Mutating a nanobody against an archaeal ArnR1-like winged helix-turn-helix domain-containing protein

Target sequence: MSLLHSNLSKEGVPPKMDFFLKNLRETLEAINKLIDNNINIVNTKRVRRCNDIKSSNRSKINFIWRSLKFLEEEGILELNGKTNPKTYKIKSKNRIDIDKFISEVER

Starting nanobody (VHH): EVQLVESGGGLVQPGRSLTLSCAASGFTIEYALMGWYRQAPGKQRELVAAIAYDKTNYADSVKGRFTISRDNAKNSIYLQMNSLRPEDTALYYCAKIKRRLISSGFLYAIDFWGQGTQVTVSS

Here is the predicted structure of the unmutated complex.
Amino acid sequence: MSLLHSNLSKEGVPPKMDFFLKNLRETLEAINKLIDNNINIVNTKRVRRCNDIKSSNRSKINFIWRSLKFLEEEGILELNGKTNPKTYKIKSKNRIDIDKFISEVER
Amino acid sequence: EVQLVESGGGLVQPGRSLTLSCAASGFTIEYALMGWYRQAPGKQRELVAAIAYDKTNYADSVKGRFTISRDNAKNSIYLQMNSLRPEDTALYYCAKIKRRLISSGFLYAIDFWGQGTQVTVSS
């Protein structure tokens, strides 16, 4: 986790922010399904399958990848060794409160 | 209203330990990005340690000596400071760090500061 001090002060949310947050929410929903089934390992494929996203949908898959990377940076996920493709350990034993988490990212 | 209240500062001898506490109110810290900063006389405020959920990060000057932790039940973060040195003398601030999306990823800025607690390491 790296901090860059910035004097950024902006009205509203950039268009990519809204789309990113929607996809982040969908990824967290998939992670919660895995937690419900006592699965503590996640990768792009598992999220895609949980959310019924076709393997041909490269845009959605790219957003899943970005969401998993962000969640690892935030500590929700931990890289599971040096796998290719990357896999992550889910650090939470309980369901993630998605609304509460998203509220911290939107601010 | 968000408040961050630091405590635990004081005067200690080199080589001793202190624990700083920061009690948060007005938000739940579980998913918040939280940090400890310090400002020594004549220097800029610098990040000491940060915690996001289960991930921690430390300034190189404190690695192996300081440990940040979170207690969700008490809505608090802590900074365990071991093997204190005179150069650790500073006003220590708790901070809530906000995440802001930009075109290349995220930038981080301080959302709220605490009032600070003084740590003085002197023989």

The site on this ArnR1-like protein combined hydrophobic helix residues (M17, F20, F70, F101), acidic ones (E72, E74, E104), the N-terminal stretch and the loops around I76 and S92. At the start, the nanobody's CDR1 lay against target I76, I96, K100 and F101, while CDR2 sat by E72, E74 and K91. CDR3 reached from the target's N-terminus across M17, F20 and F70 to E104.

All structures and binding effects here were computed, so experiments might show something different. Numbering is sequential along each chain and follows no antibody scheme. Each step was made on the best design so far, called the baseline, and compared with it.

1. Binding-wise, the N57F plus A109H variant was predicted to be unchanged. In CDR2, N57 had rested against target M1, and the phenylalanine rested against L3 instead. In CDR3, position 109 went from grazing target S6 to grazing L8. Swapping partners along this stretch brought no evident benefit, and neither mutation was kept.

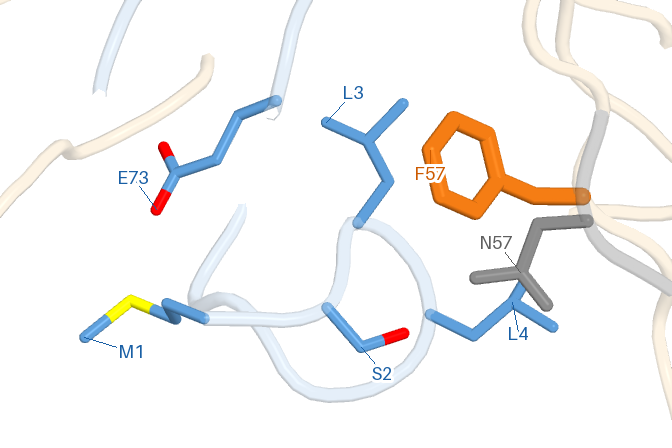
N57F near target M1, L3 and E73, with the old side chain gray, the new one orange and target residues blue. Only one of the repeated predictions is pictured each time, with dashes for its possible hydrogen bonds; only those that persist from model to model count as bonds in the text.

2. L101V was flagged as a possible no-op for predicted affinity. The shorter valine in CDR3 still reached target M17 and F20, which suggested that this hydrophobic patch did not need leucine's exact shape. The baseline stayed.

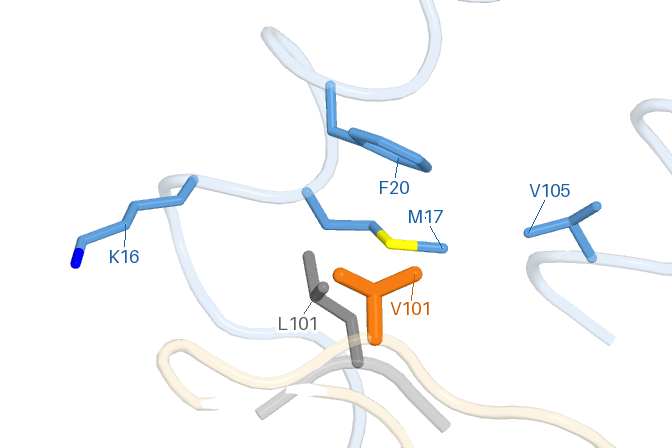
L101V beside target M17, F20 and V105.

3. The Y31I mutant was expected to bind far less avidly than the baseline. This CDR1 tyrosine had packed against target I76, I96, K100 and F101 and hydrogen bonded to the backbone of D97. The variant could not be placed reliably, so its contacts were unknown, but isoleucine has neither the broad ring nor the hydroxyl. Y31 stayed.

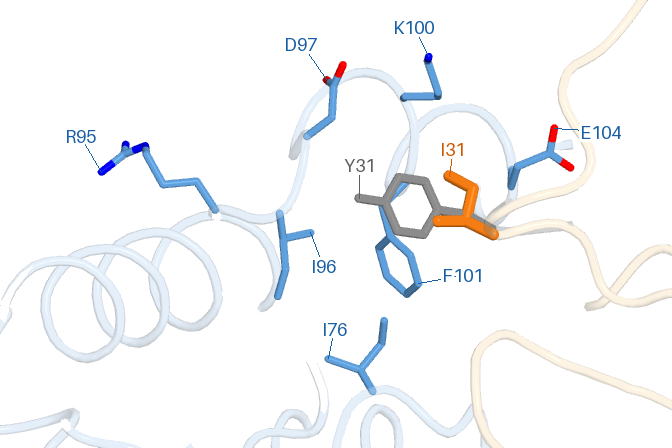
Y31I laid onto the earlier design's pose, with target I76, I96, D97, K100 and F101.

4. For I97F, predicted binding was much higher. Neither side chain at this CDR3 position held a lasting contact with the target. Elsewhere, binder E30 and R99 gained salt bridges to target K100 and E104 respectively, and binder Y53 settled against S92, while binder K55 lost its packing on E73. The larger ring may have acted indirectly by bracing the loops. I97F joined the baseline.

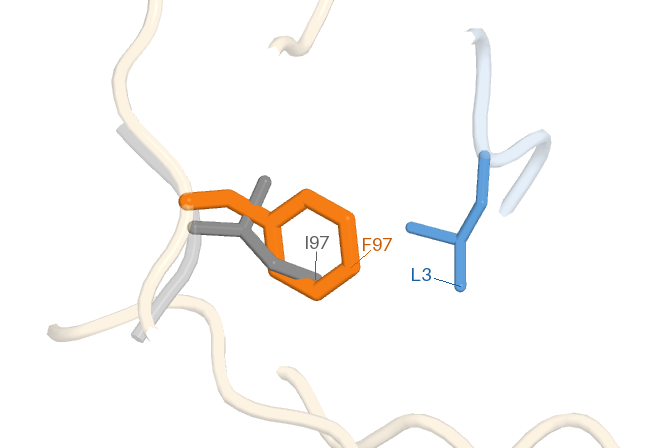
I97F with target L3.

5. In binding terms, the G26T variant was modelled as unchanged. The CDR1 glycine had only brushed target R107, and threonine found no steady partner, as might be expected at the rim of an interface. It was not kept.

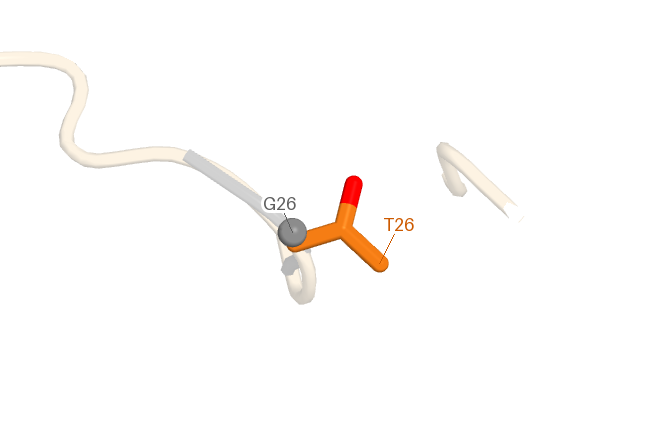
G26T, with no target residue close enough to draw.

6. F106Y was flagged for a possible loss of predicted affinity. Both CDR3 rings lay against target F20 and F70. Binder L107 and Y108 gained packing on target L8 and L3, but the two salt bridges from step 4 disappeared. A hydroxyl is costly to bury among hydrophobic groups, and accommodating it may have nudged the loop. F106 stayed.

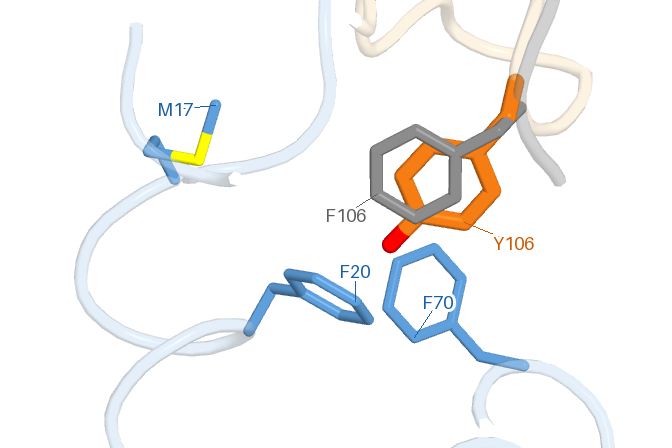
F106Y beside target M17, F20 and F70.

7. The L33R plus K55L mutant was expected to bind about as avidly as the baseline. In CDR1, L33 had only skimmed target E74, whereas arginine formed a salt bridge with it and a hydrogen bond to the E73 backbone. In CDR2, leucine gave up the lysine's salt bridge to target E72 and its packing on G75. Gain and loss may have cancelled on this acidic patch, and neither mutation was carried forward.

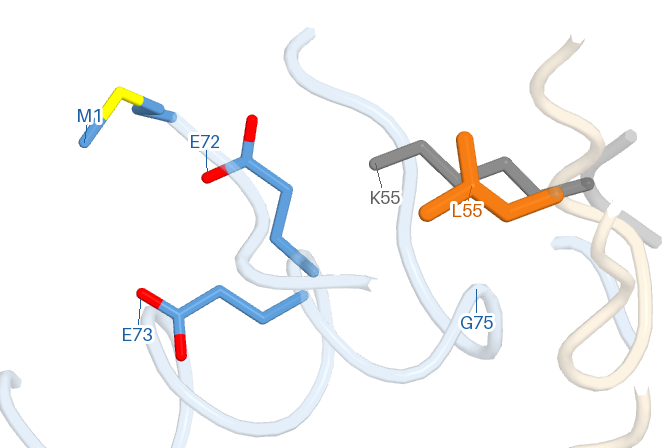
K55L near target E72, E73 and G75.

8. For Y53P, computed binding was lower. The CDR2 tyrosine had covered target G75, I76, K91 and S92 and hydrogen bonded to S92, while proline reached only E74 and I76. Binder R99 also lost its packing on target E74 and its salt bridge to E104. New packing by binder E30, Y31 and D54 apparently could not make up the difference, and Y53 stayed.

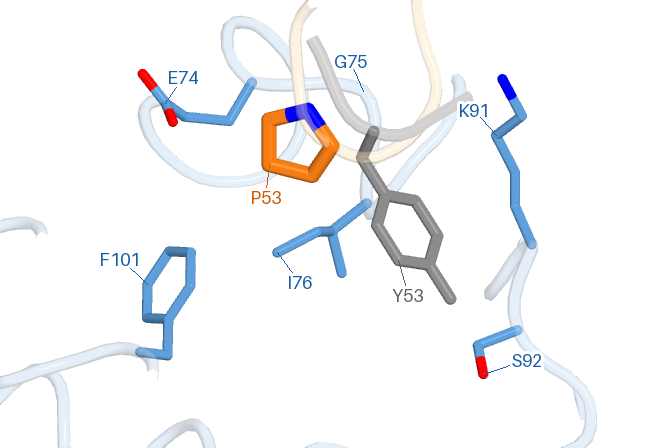
Y53P with target E74, I76, K91 and S92.

9. Binding-wise, the L33V variant was predicted to be improved. The CDR1 leucine had grazed target E74, and valine only grazed M1 and E74. The clearer change was that binder Y108 now packed against E74, so the smaller side chain may have made room for that ring. L33V was carried forward.

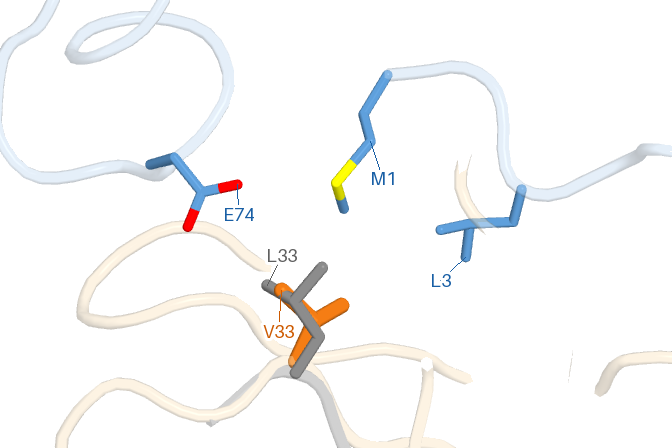
L33V near target M1, L3 and E74.

10. I29F plus D54T was flagged for a possible gain in predicted affinity. Position 29 in CDR1 had no stable target contact before or after. In CDR2, D54 had formed a salt bridge with target K91. Threonine instead lay against G75, hydrogen bonded to its backbone and made a backbone-to-backbone bond with E74, as binder Y53 now did too. Binder T28 gained a backbone hydrogen bond to target E104, Y31 traded packing on target I76 for D97, and E30 lost its bridge to target K100. Closer backbone pairing was a plausible cause, but neither mutation was tested alone. Both joined the baseline.

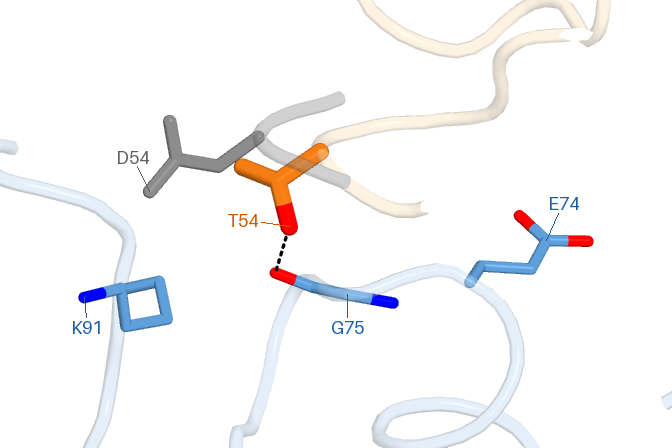
D54T beside target E74, G75 and K91.

11. The Y108F mutant was expected to bind much less avidly than the baseline. The CDR3 tyrosine had packed against target M1, L3 and E74, paired its backbone with L4 and hydrogen bonded to E74. Phenylalanine merely rested on L4, the nanobody shifted on the target, and binder K55 lost a backbone bond to E74. Since only the hydroxyl had been removed, its bond to E74 probably anchored the arrangement. Y108 stayed.

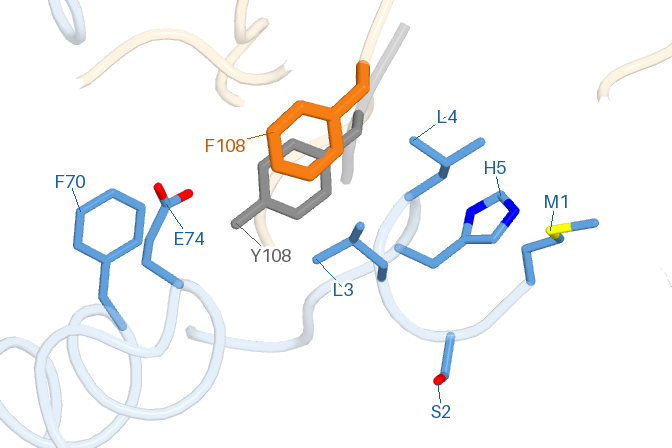
Y108F with target M1, L3, L4 and E74.

12. For A32L plus S104T, modelled binding was much lower. Position 32 in CDR1 still sat against target E104, and position 104 in CDR3 still brushed target K69. However, the binding pose moved and binder T28 lost its bond to E104. Crowding by leucine was a reasonable suspect, though the threonine could not be cleared. Both were dropped.

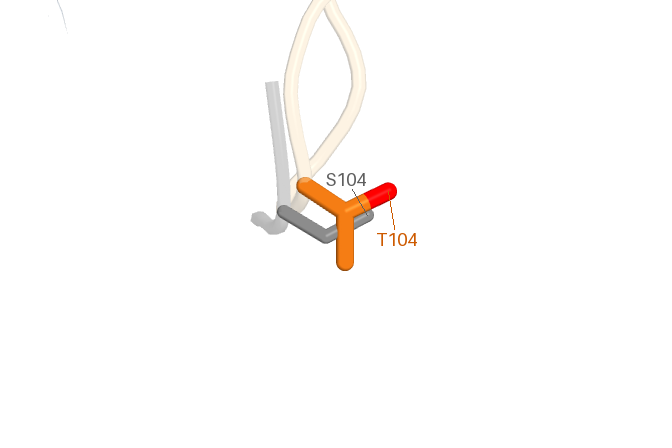
S104T, with no target residue near enough to show.

13. As for binding, the K98Q plus L101M variant was computed to be unchanged. In CDR3, K98 had hardly reached target R107, while glutamine packed against it and bonded to its backbone. Methionine covered target P15, M17 and F20 just as leucine had. The extra contacts brought no evident advantage, and the baseline stayed.

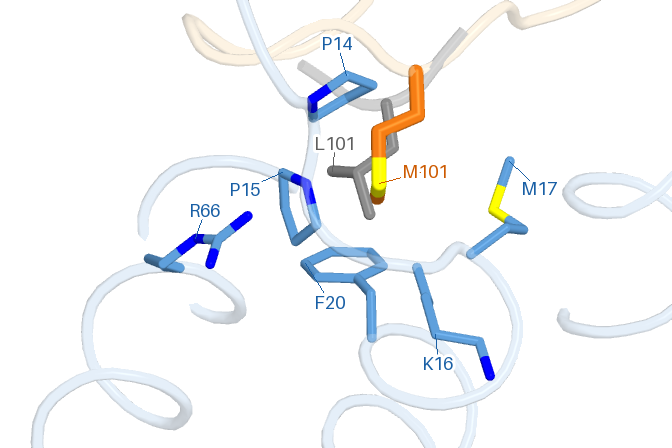
L101M beside target P15, M17 and F20.

14. A109V was flagged as possibly neutral for predicted affinity. The CDR3 alanine had rested on target L8, and valine held no steady contact, so that small interaction seemed dispensable. The mutation was not kept.

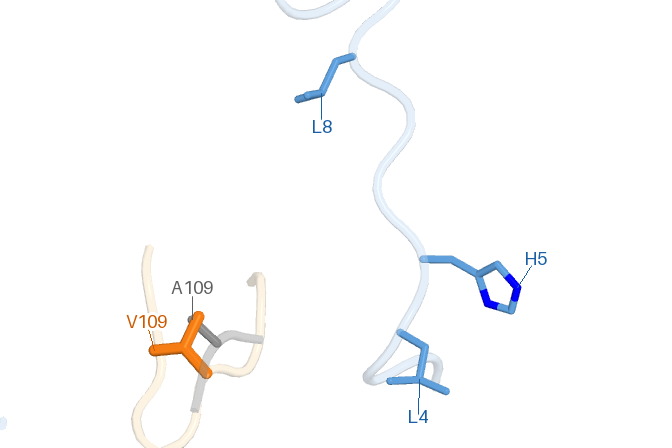
A109V near target L4, H5 and L8.

15. The F27N plus T28Y mutant was expected to bind less avidly than the baseline. In CDR1, position 27 remained marginal to the interface. Y28 packed against target K100 and S103 but lacked the threonine's backbone bond to E104. Binder Y31 regained target I76 and binder R99 its bridge to E104, yet Y53 and T54 in CDR2 both lost their backbone bonds to target E74. Either mutation might have reshaped CDR1 and unsettled the neighboring loop. Neither was kept.

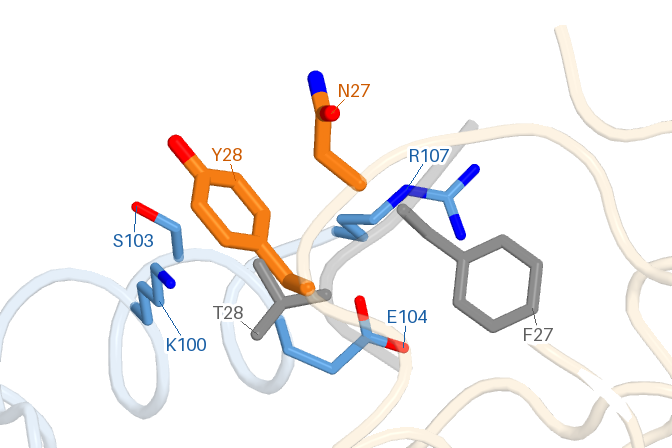
T28Y and F27N with target K100, S103, E104 and R107.

16. For G26A plus Y108H, predicted binding was lower. Alanine lost only a glancing contact with target R107. Histidine kept target L3 but lost M1, L4 and E74, and binder T28 and K55 lost their backbone bonds to target E104 and E74. Given steps 5 and 11, position 108 was the likelier cause, with histidine perhaps too short to replace the tyrosine hydroxyl. The baseline stayed.

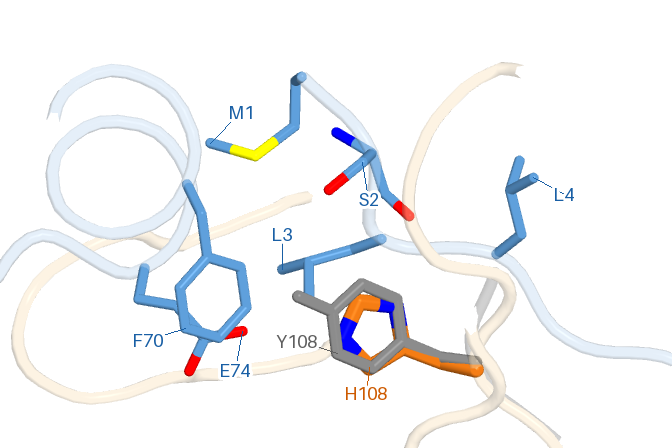
Y108H with target M1, L3, L4 and E74.

17. Binding-wise, the A32H plus I102V variant was predicted to be severely impaired. Histidine kept the alanine's packing on target E104 and added a hydrogen bond, while position 102 in CDR3 stayed loosely near target P14 and R66. Binder S104 gained a backbone bond to target K69, but binder T28 traded its E104 bond for packing, and Y31 and N57 lost packing on target D97 and L3. As in step 12, bulk at position 32 was a plausible but unisolated cause. Both mutations were dropped.

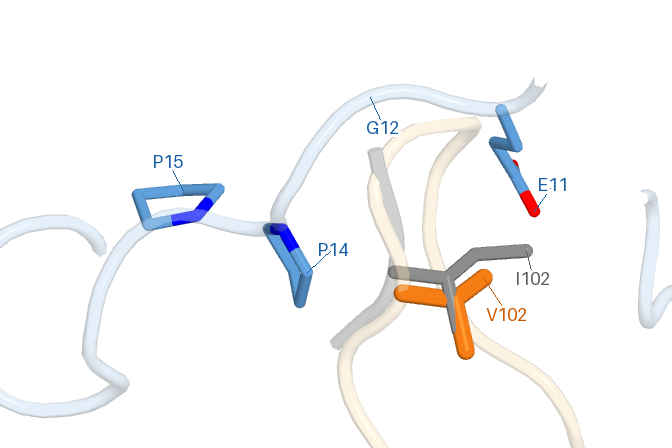
I102V near target E11, P14 and P15.

18. Y31N was flagged for a possible drop in predicted affinity. Asparagine still touched target F101 and E104 but gave up I96, K100 and D97, including the bond to the D97 backbone. Binder T28 and Y53 lost hydrogen bonds to target E104 and S92, and Y108 lost its packing on target E74. Together with step 3, this suggested that neither an aliphatic nor a small polar side chain could replace the tyrosine, which stayed.

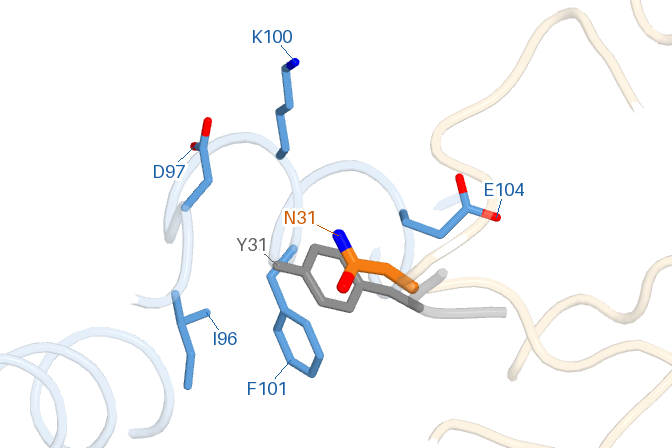
Y31N with target I96, D97, K100, F101 and E104.

The best design was the one from step 10, carrying I29F, L33V, D54T and I97F. It was predicted to bind far better than the start, and its interface was modelled with confidence.

Final sequence: EVQLVESGGGLVQPGRSLTLSCAASGFTFEYAVMGWYRQAPGKQRELVAAIAYTKTNYADSVKGRFTISRDNAKNSIYLQMNSLRPEDTALYYCAKFKRRLISSGFLYAIDFWGQGTQVTVSS

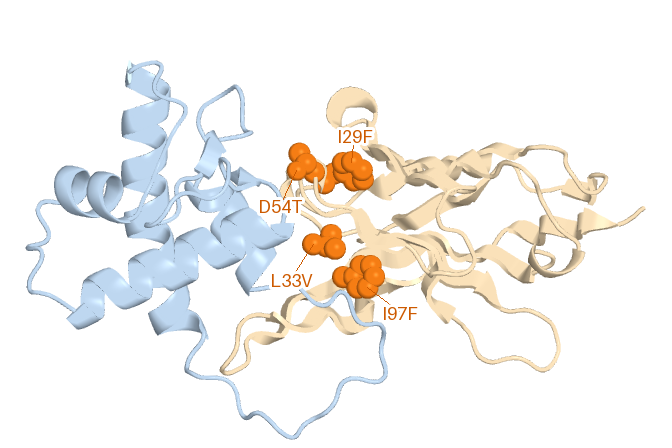
The whole final complex, with the target pale blue, the binder pale orange and side chains that differ from the start as orange spheres.

Overall, the predictions favored three binder tyrosines that both packed and hydrogen bonded: Y31 at target I96, D97 and F101, Y53 at I76 and S92, and Y108 between the target's N-terminus and E74. Target E74 was the polar hub, also pairing with the CDR2 backbone at positions 53 to 55 and forming a salt bridge with binder R99. The target patch of M17, F20 and F70 suited nonpolar side chains, with phenylalanine preferred to tyrosine at binder position 106 and leucine, valine or methionine tolerated at 101.

Around those contacts, the predictions favored a binder with phenylalanine at 97, a compact valine at 33, and F29 together with T54. They disfavored replacing any of the three tyrosines or adding a hydroxyl at 106, as well as the paired mutations that enlarged A32 or altered F27 and T28. The changes tried at binder positions 26, 57, 98 and 109 offered no predicted gain.